Mutating a nanobody against the Corynebacterium UPF0102 protein IW254_000849

The nanobody covered a patch of the Corynebacterium UPF0102 protein IW254_000849 made up of one face of a helix, the neighboring strands and several loops, including a stretch near the C-terminus. All structures and outcomes described here came from computation, and none was checked by experiment.

Target sequence: MSTHTADLGVTGERIARQFYEDGGFKLIDANYRSKAGEIDLIVGSDPGSGPANVVFVEVKTRRGRGFGTVESVSHRKMARMRKVAAEWLRGKPLVDVRFDVVEVLIRDHDDHAQLRVFQGVDDGSC

Starting nanobody sequence: QVQLVESGGGLVQAEGSLRLSCLVSGDIEVVFGMGWYRQAPGKQREFVARISGSGTTKYADSVRGRFTISKDNSKKTLYLQMGSLQPEDTAVYYCRLQGVYDYWGQGTQVTVSS

A model of the two together, with the target as the first chain:
Amino acid sequence: MSTHTADLGVTGERIARQFYEDGGFKLIDANYRSKAGEIDLIVGSDPGSGPANVVFVEVKTRRGRGFGTVESVSHRKMARMRKVAAEWLRGKPLVDVRFDVVEVLIRDHDDHAQLRVFQGVDDGSC
Amino acid sequence: QVQLVESGGGLVQAEGSLRLSCLVSGDIEVVFGMGWYRQAPGKQREFVARISGSGTTKYADSVRGRFTISKDNSKKTLYLQMGSLQPEDTAVYYCRLQGVYDYWGQGTQVTVSS
Repeated sequence: MSTHTADLGVTGERIARQFYEDGGFKLIDANYRSKAGEIDLIVGSDPGSGPANVVFVEVKTRRGRGFGTVESVSHRKMARMRKVAAEWLRGKPLVDVRFDVVEVLIRDHDDHAQLRVFQGVDDGSC
Repeated sequence: QVQLVESGGGLVQAEGSLRLSCLVSGDIEVVFGMGWYRQAPGKQREFVARISGSGTTKYADSVRGRFTISKDNSKKTLYLQMGSLQPEDTAVYYCRLQGVYDYWGQGTQVTVSS
């Protein structure tokens, strides 16, 4: 097991990707970057040529014994995700869009992984 | 500049109906969704209804079955049809557009008398 921080993030993103793929989503892109920022995962569920439902995913990976307290998604982070998502969507057909946050906890000493998923963080259904 | 202007609010008796409109003007590059929110005096603003770009709808439990959200893309207008109105529906109703920025209208007052 590498102790490098990039290795932890890569592991967390792989685990998060598998979660969406197990749920019937397909990976569209990973680590998409633009001048406005980056998005860790872009997944979709659509049998056609363009995704009918596209999910933009932020992945937060940590090592420890537990998740700790739930942290809200800041307005600044949401604004960044919207800008990057809008750039990705430019020129594409209209689709349903969702923003998710996935927390991946990799346990100390045994490397088991746990997920905590917050779906639709920008939908305003709170 | 993107602007959202609500209309259709007013005073109505219990069990009455109202139709709210939200006119969208300006250049919008992308729309992630649109919705209605409301705020009664002394309370936090709460979700009422949302419609996605493709037309998928979602409602708060308190209004499901009584309110219907819809849109007319040709008129750039979002609607909220409110039926079976009760005094607890009294609030300022706000239109929201999820775009690159989060856009809000000025609000329209709905007052339901008993």

Residues were numbered sequentially along each chain, without an antibody numbering scheme. At the start, the binder's CDR1 lay against the target helix, with Phe32 also reaching target Val97 and Phe99. CDR2 hydrogen-bonded to target Asp96, and CDR3 met target Arg82, Lys83 and Asp122. Each design was made from, and compared with, the best one so far, called the parent sequence.

Design 1. The CDR2 mutation p.Thr56Arg was predicted to be helpful. Threonine had offered a hydrogen bond to target Asp96. The longer, positively charged arginine formed a salt bridge with that aspartate and also hydrogen-bonded to target Asn53 and the backbone of target Pro51. Its reach and complementary charge probably explained the gain, and this design became the parent sequence.

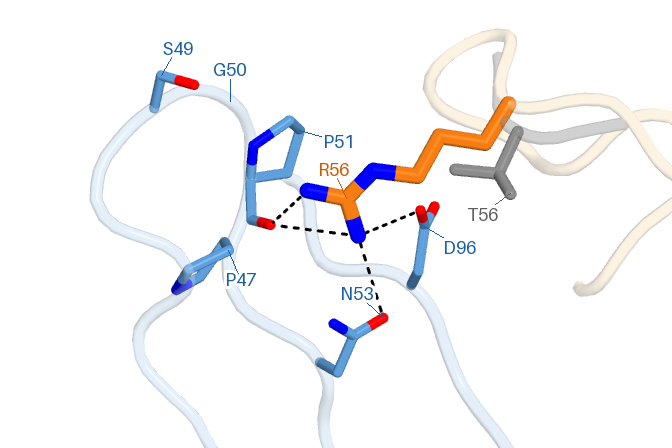
p.Thr56Arg, with the old side chain in gray, the new one in orange and target residues, including Pro51, Asn53 and Asp96, in blue. Only one of the repeated predictions is pictured each time, with dashes for its possible hydrogen bonds; only those that persist from model to model count as bonds in the text.

Design 2. With p.Phe32Tyr in CDR1, the design ranked far lower and was dropped. The phenylalanine had nestled among target Arg82, Ala85, Leu89, Val97 and Phe99, a largely nonpolar site. Tyrosine adds only a hydroxyl, which may have been hard to accommodate in this particular sequence, but the variant had no reliable placement from which to judge.

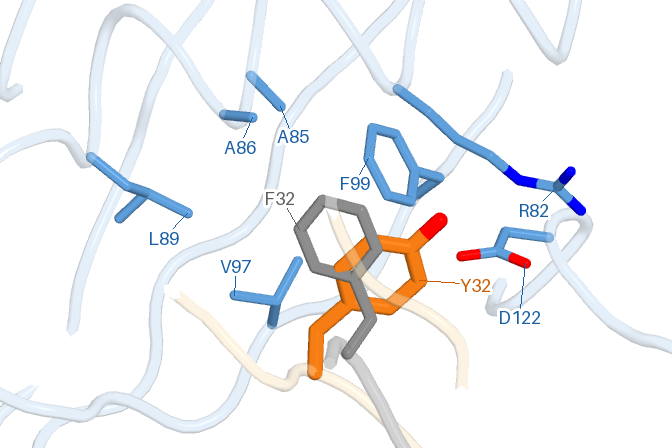
p.Phe32Tyr, shown with target Arg82, Ala85, Ala86, Leu89, Val97 and Phe99.

Design 3. The combination p.Arg56Thr/p.Gln98Ser/p.Gly99Ala/p.Tyr101Asp ranked lower and was not kept. It removed the CDR2 arginine that paired with target Asp96. In CDR3, it replaced the glutamine bonded to the backbone of target Asp122, the glycine that grazed target Arg82 and the tyrosine resting on target Lys83. The resulting complex was uncertain, and the blame could not be divided among the mutations.

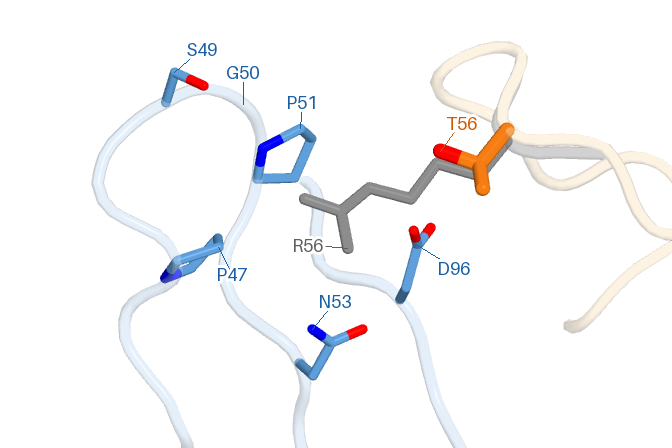
p.Arg56Thr, overlaid on the parent's pose, with target Pro51, Asn53 and Asp96.

Design 4. Lengthening a CDR3 side chain with p.Asp102Glu was predicted to be harmful. Aspartate had only brushed target Arg82, and glutamate only brushed target Cys126, but the whole nanobody shifted. Binder Arg50 and Ser54 gained hydrogen bonds to the backbone of target Asp123 and Val97, respectively, and binder Lys71 paired with target Asp96. Meanwhile, binder Phe32 left target Leu89, Phe47 left target Ser125, and Ser52 lost its bond to target Asp96. The exchange was apparently a poor one, and the parent sequence stood.

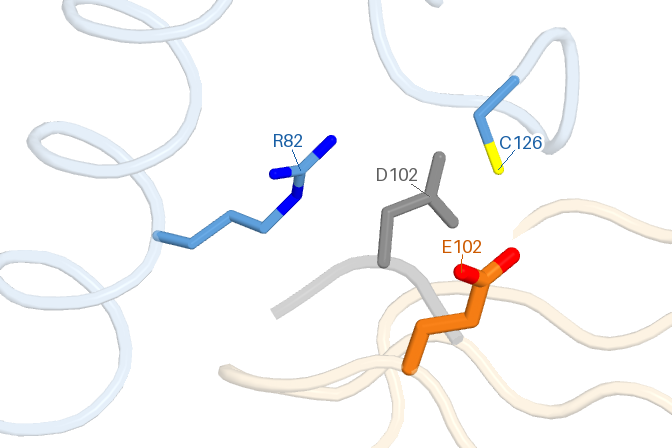
p.Asp102Glu, shown with target Arg82 and Cys126.

Design 5. The charge reversal p.Arg50Glu in CDR2 ranked far below the parent sequence. The arginine had lain against target Asp123 and formed a salt bridge with it. A glutamate would face that aspartate with a like charge, a plausible reason why no convincing binding mode emerged. Arg50 was retained.

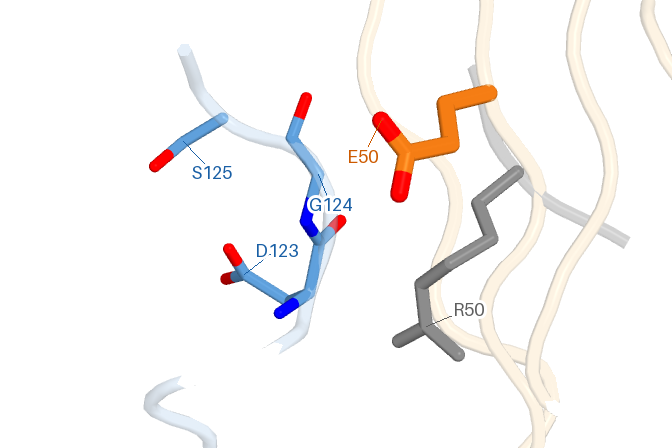
p.Arg50Glu, shown with target Asp123, Gly124 and Ser125.

Design 6. The pair p.Ser54Lys/p.Arg96Thr was predicted to be very harmful and was discarded. In CDR2, the small Ser54 had fitted against target Pro51 and hydrogen-bonded to target Asp96 through both backbone and side chain. In CDR3, binder Arg96 had made a salt bridge and a hydrogen bond with target Asp122, while lying near the like-charged target Arg82. Lysine may have been too long for the serine's place, but the variant could not be positioned reliably and neither mutation was tried alone.

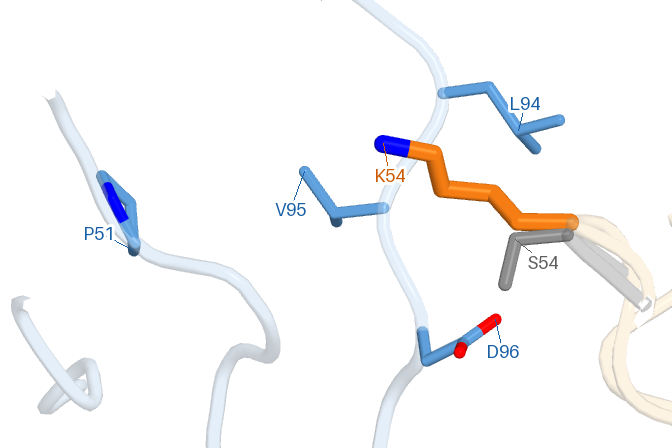
p.Ser54Lys, shown with target Pro51, Leu94, Val95 and Asp96.

Design 7. Combining p.Arg56Thr/p.Tyr101Leu sent the design far down the ranking, leaving the parent sequence unchanged. The binder gave up the arginine's bonds to target Pro51, Asn53 and Asp96, along with the aromatic ring that lay on target Lys83, and no dependable complex resulted. Design 1 suggested that losing the arginine was part of the cost, while the leucine's share remained unknown.

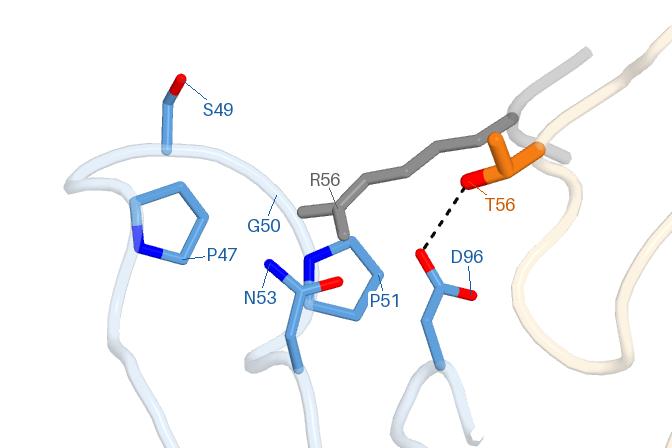
p.Arg56Thr, shown with target Pro51, Asn53 and Asp96.

Design 8. The double mutation p.Phe32Tyr/p.Arg96Trp ranked higher and became the parent sequence. Tyr32 kept the ring's contacts with target Arg82, Leu89, Val97 and Phe99 and added hydrogen bonds to the backbone of target Arg82 and Ala86. Binder Trp96 made no lasting contact, so the salt bridge to target Asp122 was gone, but so was the positive charge next to target Arg82. The backbone of binder Gly99 now hydrogen-bonded to that arginine. Since tyrosine alone had fared so badly in design 2, its value depended on the change at position 96, perhaps because relieving the repulsion let CDR1 and CDR3 settle around target Arg82.

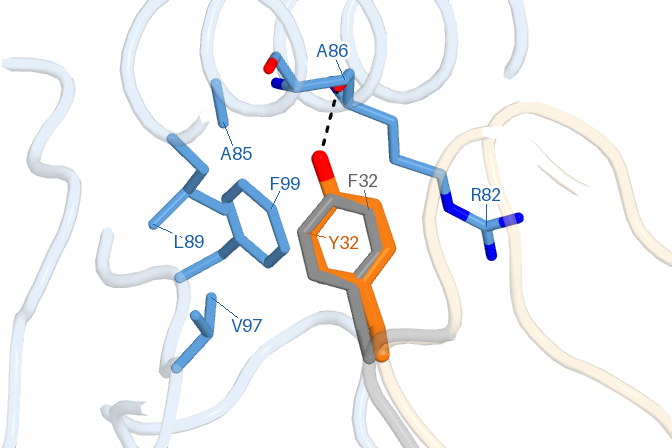
p.Phe32Tyr, shown with target Arg82, Ala86, Leu89, Val97 and Phe99.

Design 9. On its own, p.Asp102Gly was predicted to be strongly harmful and was rejected. In the new parent sequence, binder Asp102 formed a salt bridge with target Arg82. Glycine removed that pairing with nothing to compensate and may also have loosened CDR3, although the modelled complex was too uncertain to confirm either explanation.

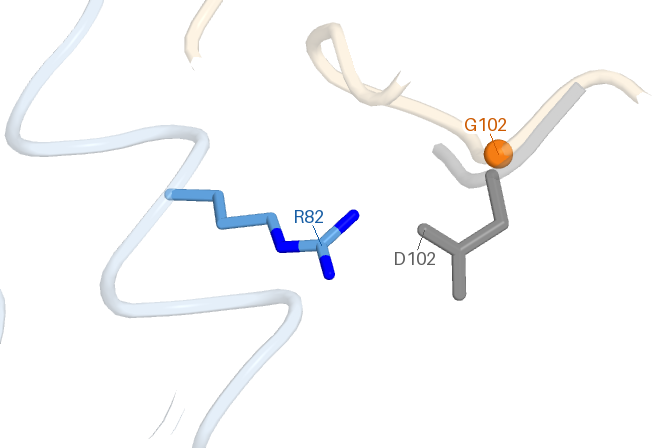
p.Asp102Gly, overlaid on the parent's pose, with target Arg82.

Design 10. A much lower rank followed p.Gly53Arg/p.Gly99Ala, and the pair was set aside. Gly53 in CDR2 had made no persistent contact, while Gly99 in CDR3 had bonded to target Arg82 through its backbone. Replacing glycines adds bulk and restricts the backbone, which these loops may not have tolerated in this setting. With no trustworthy pose, the contacts gave no answer.

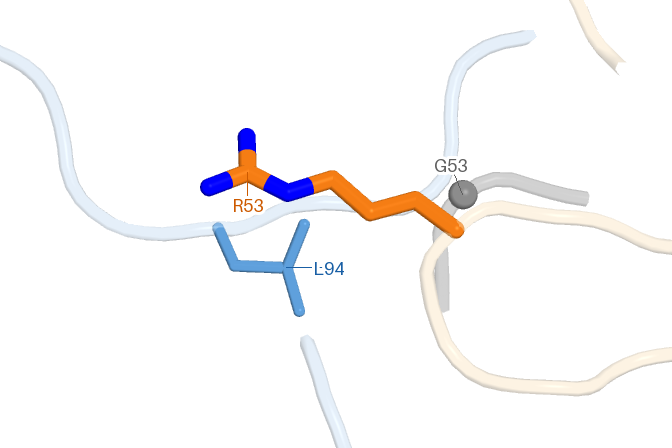
p.Gly53Arg, overlaid on the parent's pose, with target Leu94.

Design 11. The mutations p.Tyr32Glu/p.Gly99Arg were together predicted to be highly harmful and were not adopted. Glutamate put a charge in place of the ring that had sat among target Leu89, Val97 and Phe99. Arginine brought a bulky positive group to a position whose backbone had bonded to target Arg82. Either could have been responsible for the lack of a well-defined complex.

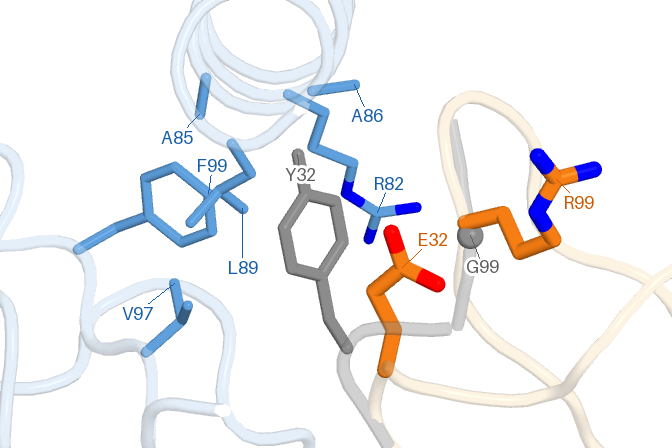
p.Tyr32Glu/p.Gly99Arg, overlaid on the parent's pose, with target Arg82, Leu89, Val97 and Phe99.

Design 12. In CDR3, p.Val100Ile was predicted to be harmless, ranking about level with the parent sequence. Valine had rested on target Lys83, and isoleucine touched both Lys83 and Arg82. The helix surface evidently had room for another methylene group, but the extra contact brought no clear benefit, so valine stayed.

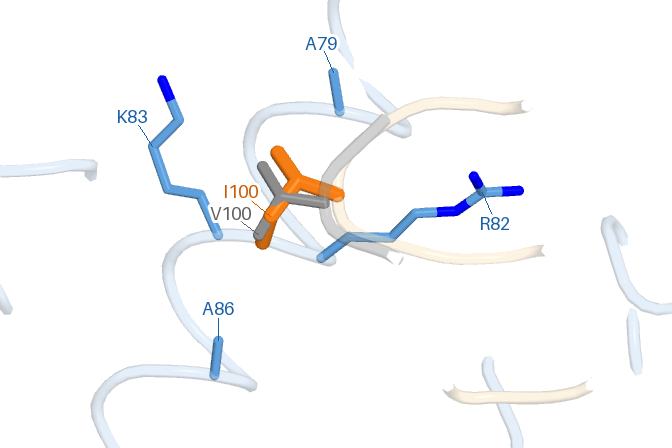
p.Val100Ile, shown with target Ala79, Arg82, Lys83 and Ala86.

Design 13. The set p.Val30Leu/p.Gln98Arg/p.Tyr101Pro/p.Asp102Pro ranked much lower and was abandoned. In the parent sequence, binder Val30 had touched target Ala86, Gln98 had hydrogen-bonded to target Asp122, Tyr101 had skimmed target Arg82 and Lys83, and Asp102 had paired with target Arg82. The variant found no credible position on the target. Consecutive prolines may have distorted CDR3, and the added positive charge may have repelled target Arg82, but no single cause could be identified.

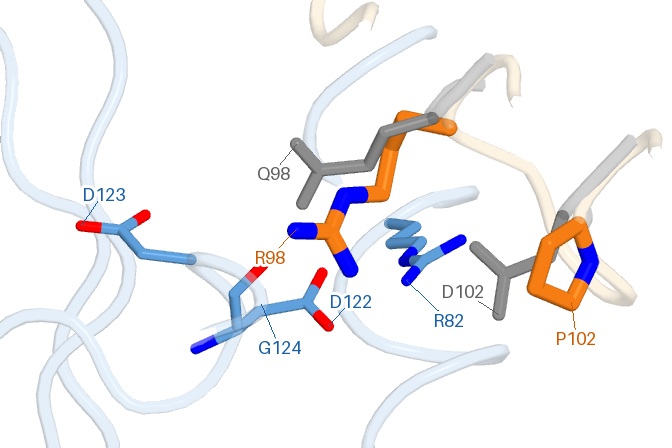
p.Gln98Arg/p.Asp102Pro, overlaid on the parent's pose, with target Arg82, Asp122 and Asp123.

Design 14. The combination p.Gly53Arg/p.Gln98Met/p.Gly99Ala/p.Asp102Asn ranked far higher and became the parent sequence. Where glycine had made no steady contact, binder Arg53 lay along target Leu94 and Val97, hydrogen-bonded to the backbone of target Val95, and used its own backbone to bond with target Asp96. Met98 traded the glutamine's hydrogen bonds with target Asp122 for packing against target Arg82 and Phe99, which suited its flexible, nonpolar side chain. Ala99 preserved the backbone bond to target Arg82, whereas Asn102 gave up the salt bridge and only grazed target Arg82, Asp123 and Gly124. Elsewhere, binder Arg56 settled onto target Pro51 and Val100 onto target Ala79, while Arg50 no longer packed against target Asp123. Design 10 had carried the same mutations at positions 53 and 99, so Met98, Asn102 or both made the difference between the two designs.

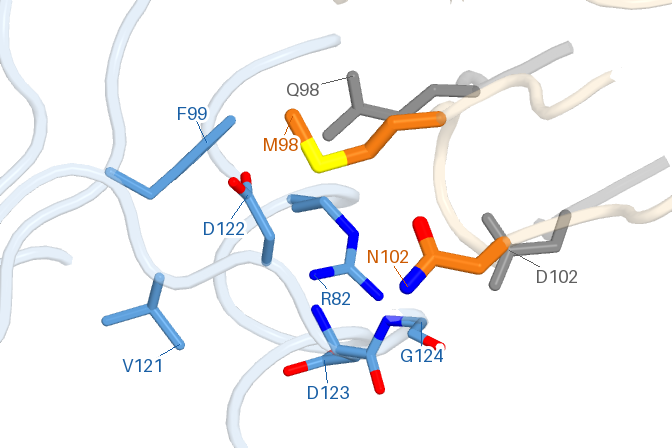
p.Gln98Met/p.Asp102Asn, shown with target Arg82, Phe99, Asp122, Asp123 and Gly124.

Design 15. Introducing p.Tyr101Lys in CDR3 was predicted to be severely harmful, and tyrosine was kept. Its ring had by now come to rest on target Ala79. Lysine offered no flat surface to cover that small nonpolar residue and brought a positive charge toward a helix already bearing Arg82 and Lys83. This was a possible explanation only, as the variant's placement was unreliable.

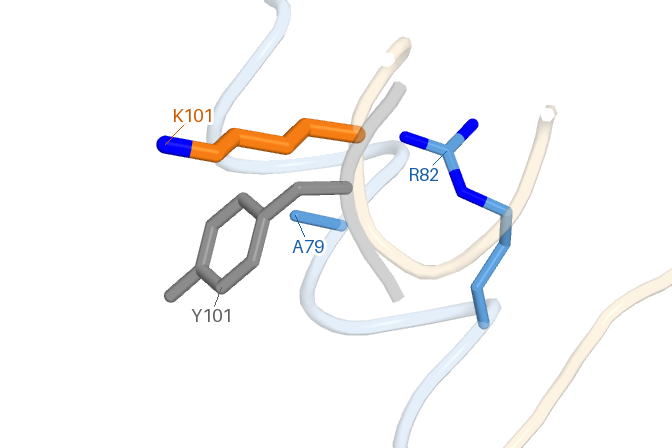
p.Tyr101Lys, overlaid on the parent's pose, with target Ala79 and Arg82.

Design 16. The opposite charge at the same position, p.Tyr101Asp, also ranked far lower and was not carried forward. Aspartate made only glancing contact with target Ala79 and Arg82, and binder Val100 lost its hold on Ala79 too. A new hydrogen bond from framework Tyr37 to the backbone of target Asp123 did not compensate. Since both charges fared badly, the ring's packing was probably what mattered.

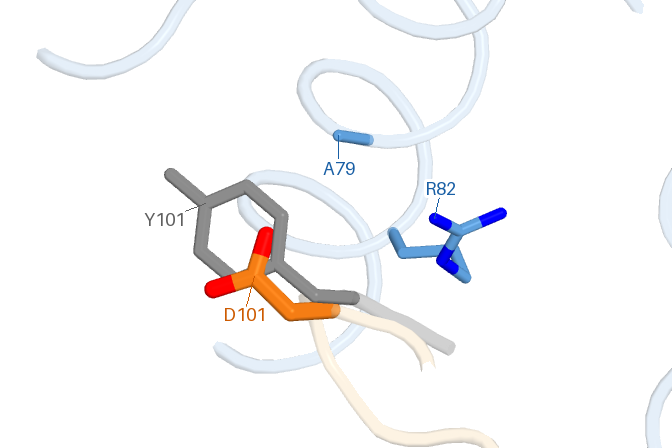
p.Tyr101Asp, shown with target Ala79 and Arg82.

Design 17. In CDR2, p.Arg53Ile ranked lower, so arginine remained. Isoleucine still packed against target Leu94 and Val97 and kept the backbone bond to target Asp96. However, the hydrogen bond to the backbone of target Val95 disappeared, as did the packing of binder Arg56 on target Pro51. Arginine thus seemed to serve twice here, with its hydrocarbon stem covering nonpolar residues and its polar tip supplying a bond that isoleucine could not.

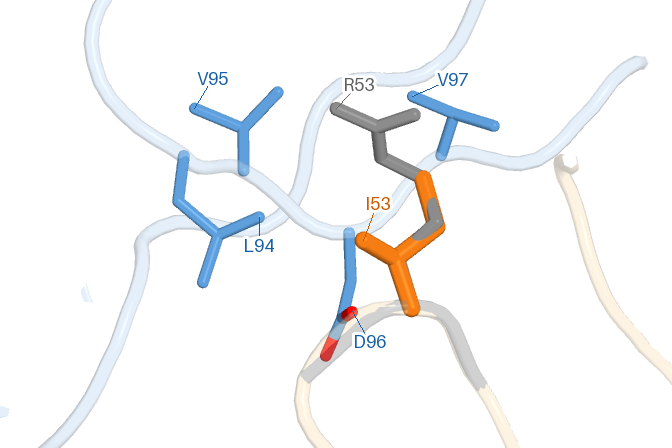
p.Arg53Ile, shown with target Leu94, Val95, Asp96 and Val97.

Design 18. The CDR3 mutation p.Ala99Arg was predicted to be very harmful and was rejected. Alanine's backbone hydrogen bond to target Arg82 gave way to a marginal contact, and binder Glu29 in CDR1 lost its salt bridge with target Arg90. A large positive side chain probably kept the loop from approaching target Arg82 closely, an interpretation consistent with design 11.

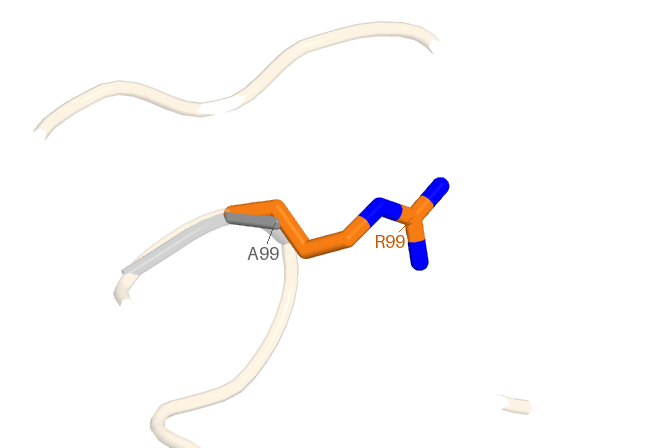
Close-up of p.Ala99Arg, with no target residue near enough to be drawn.

Design 14 was the best overall, ranking far above the starting nanobody with a confidently predicted interface. It carried p.Phe32Tyr/p.Gly53Arg/p.Thr56Arg/p.Arg96Trp/p.Gln98Met/p.Gly99Ala/p.Asp102Asn.

Final nanobody sequence: QVQLVESGGGLVQAEGSLRLSCLVSGDIEVVYGMGWYRQAPGKQREFVARISRSGRTKYADSVRGRFTISKDNSKKTLYLQMGSLQPEDTAVYYCWLMAVYNYWGQGTQVTVSS

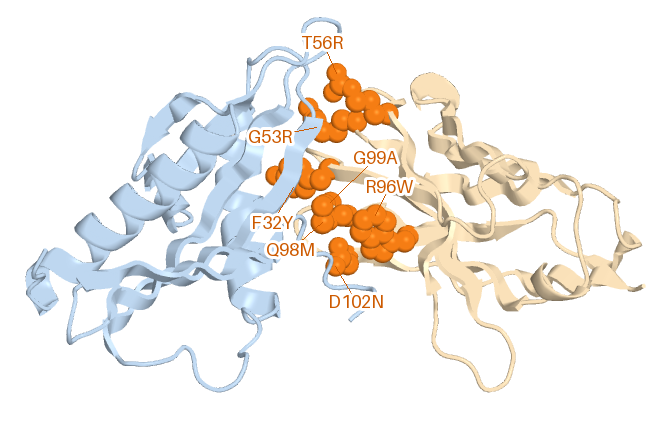
The whole final complex, with the target in pale blue, the binder in pale orange and the side chains that differ from the start as orange spheres.

The predictions favored a binder that gripped both the strand around target Asp96 and the helix around target Arg82. On the strand side, they favored small hydrogen-bonding serines at binder positions 52 and 54, an arginine at 56 to pair with target Asp96, and another at 53 to cover target Leu94 and Val97 while bonding to the nearby backbone. On the helix side, they favored an aromatic ring at 32, with tyrosine helpful only once binder Arg96 had become tryptophan. Methionine at 98, a small residue at 99, valine or isoleucine at 100 and tyrosine at 101 formed the preferred CDR3 surface, while binder Val30 and Glu29 met target Ala86 and Arg90.

The predictions argued against arginine at binder position 99, either charge at 101, an acidic residue at 50 facing target Asp123, and glycine or glutamate at 102 in the sequences where those were tried. They also favored judging mutations in combination, since several that ranked poorly in one setting belonged to the best design in another.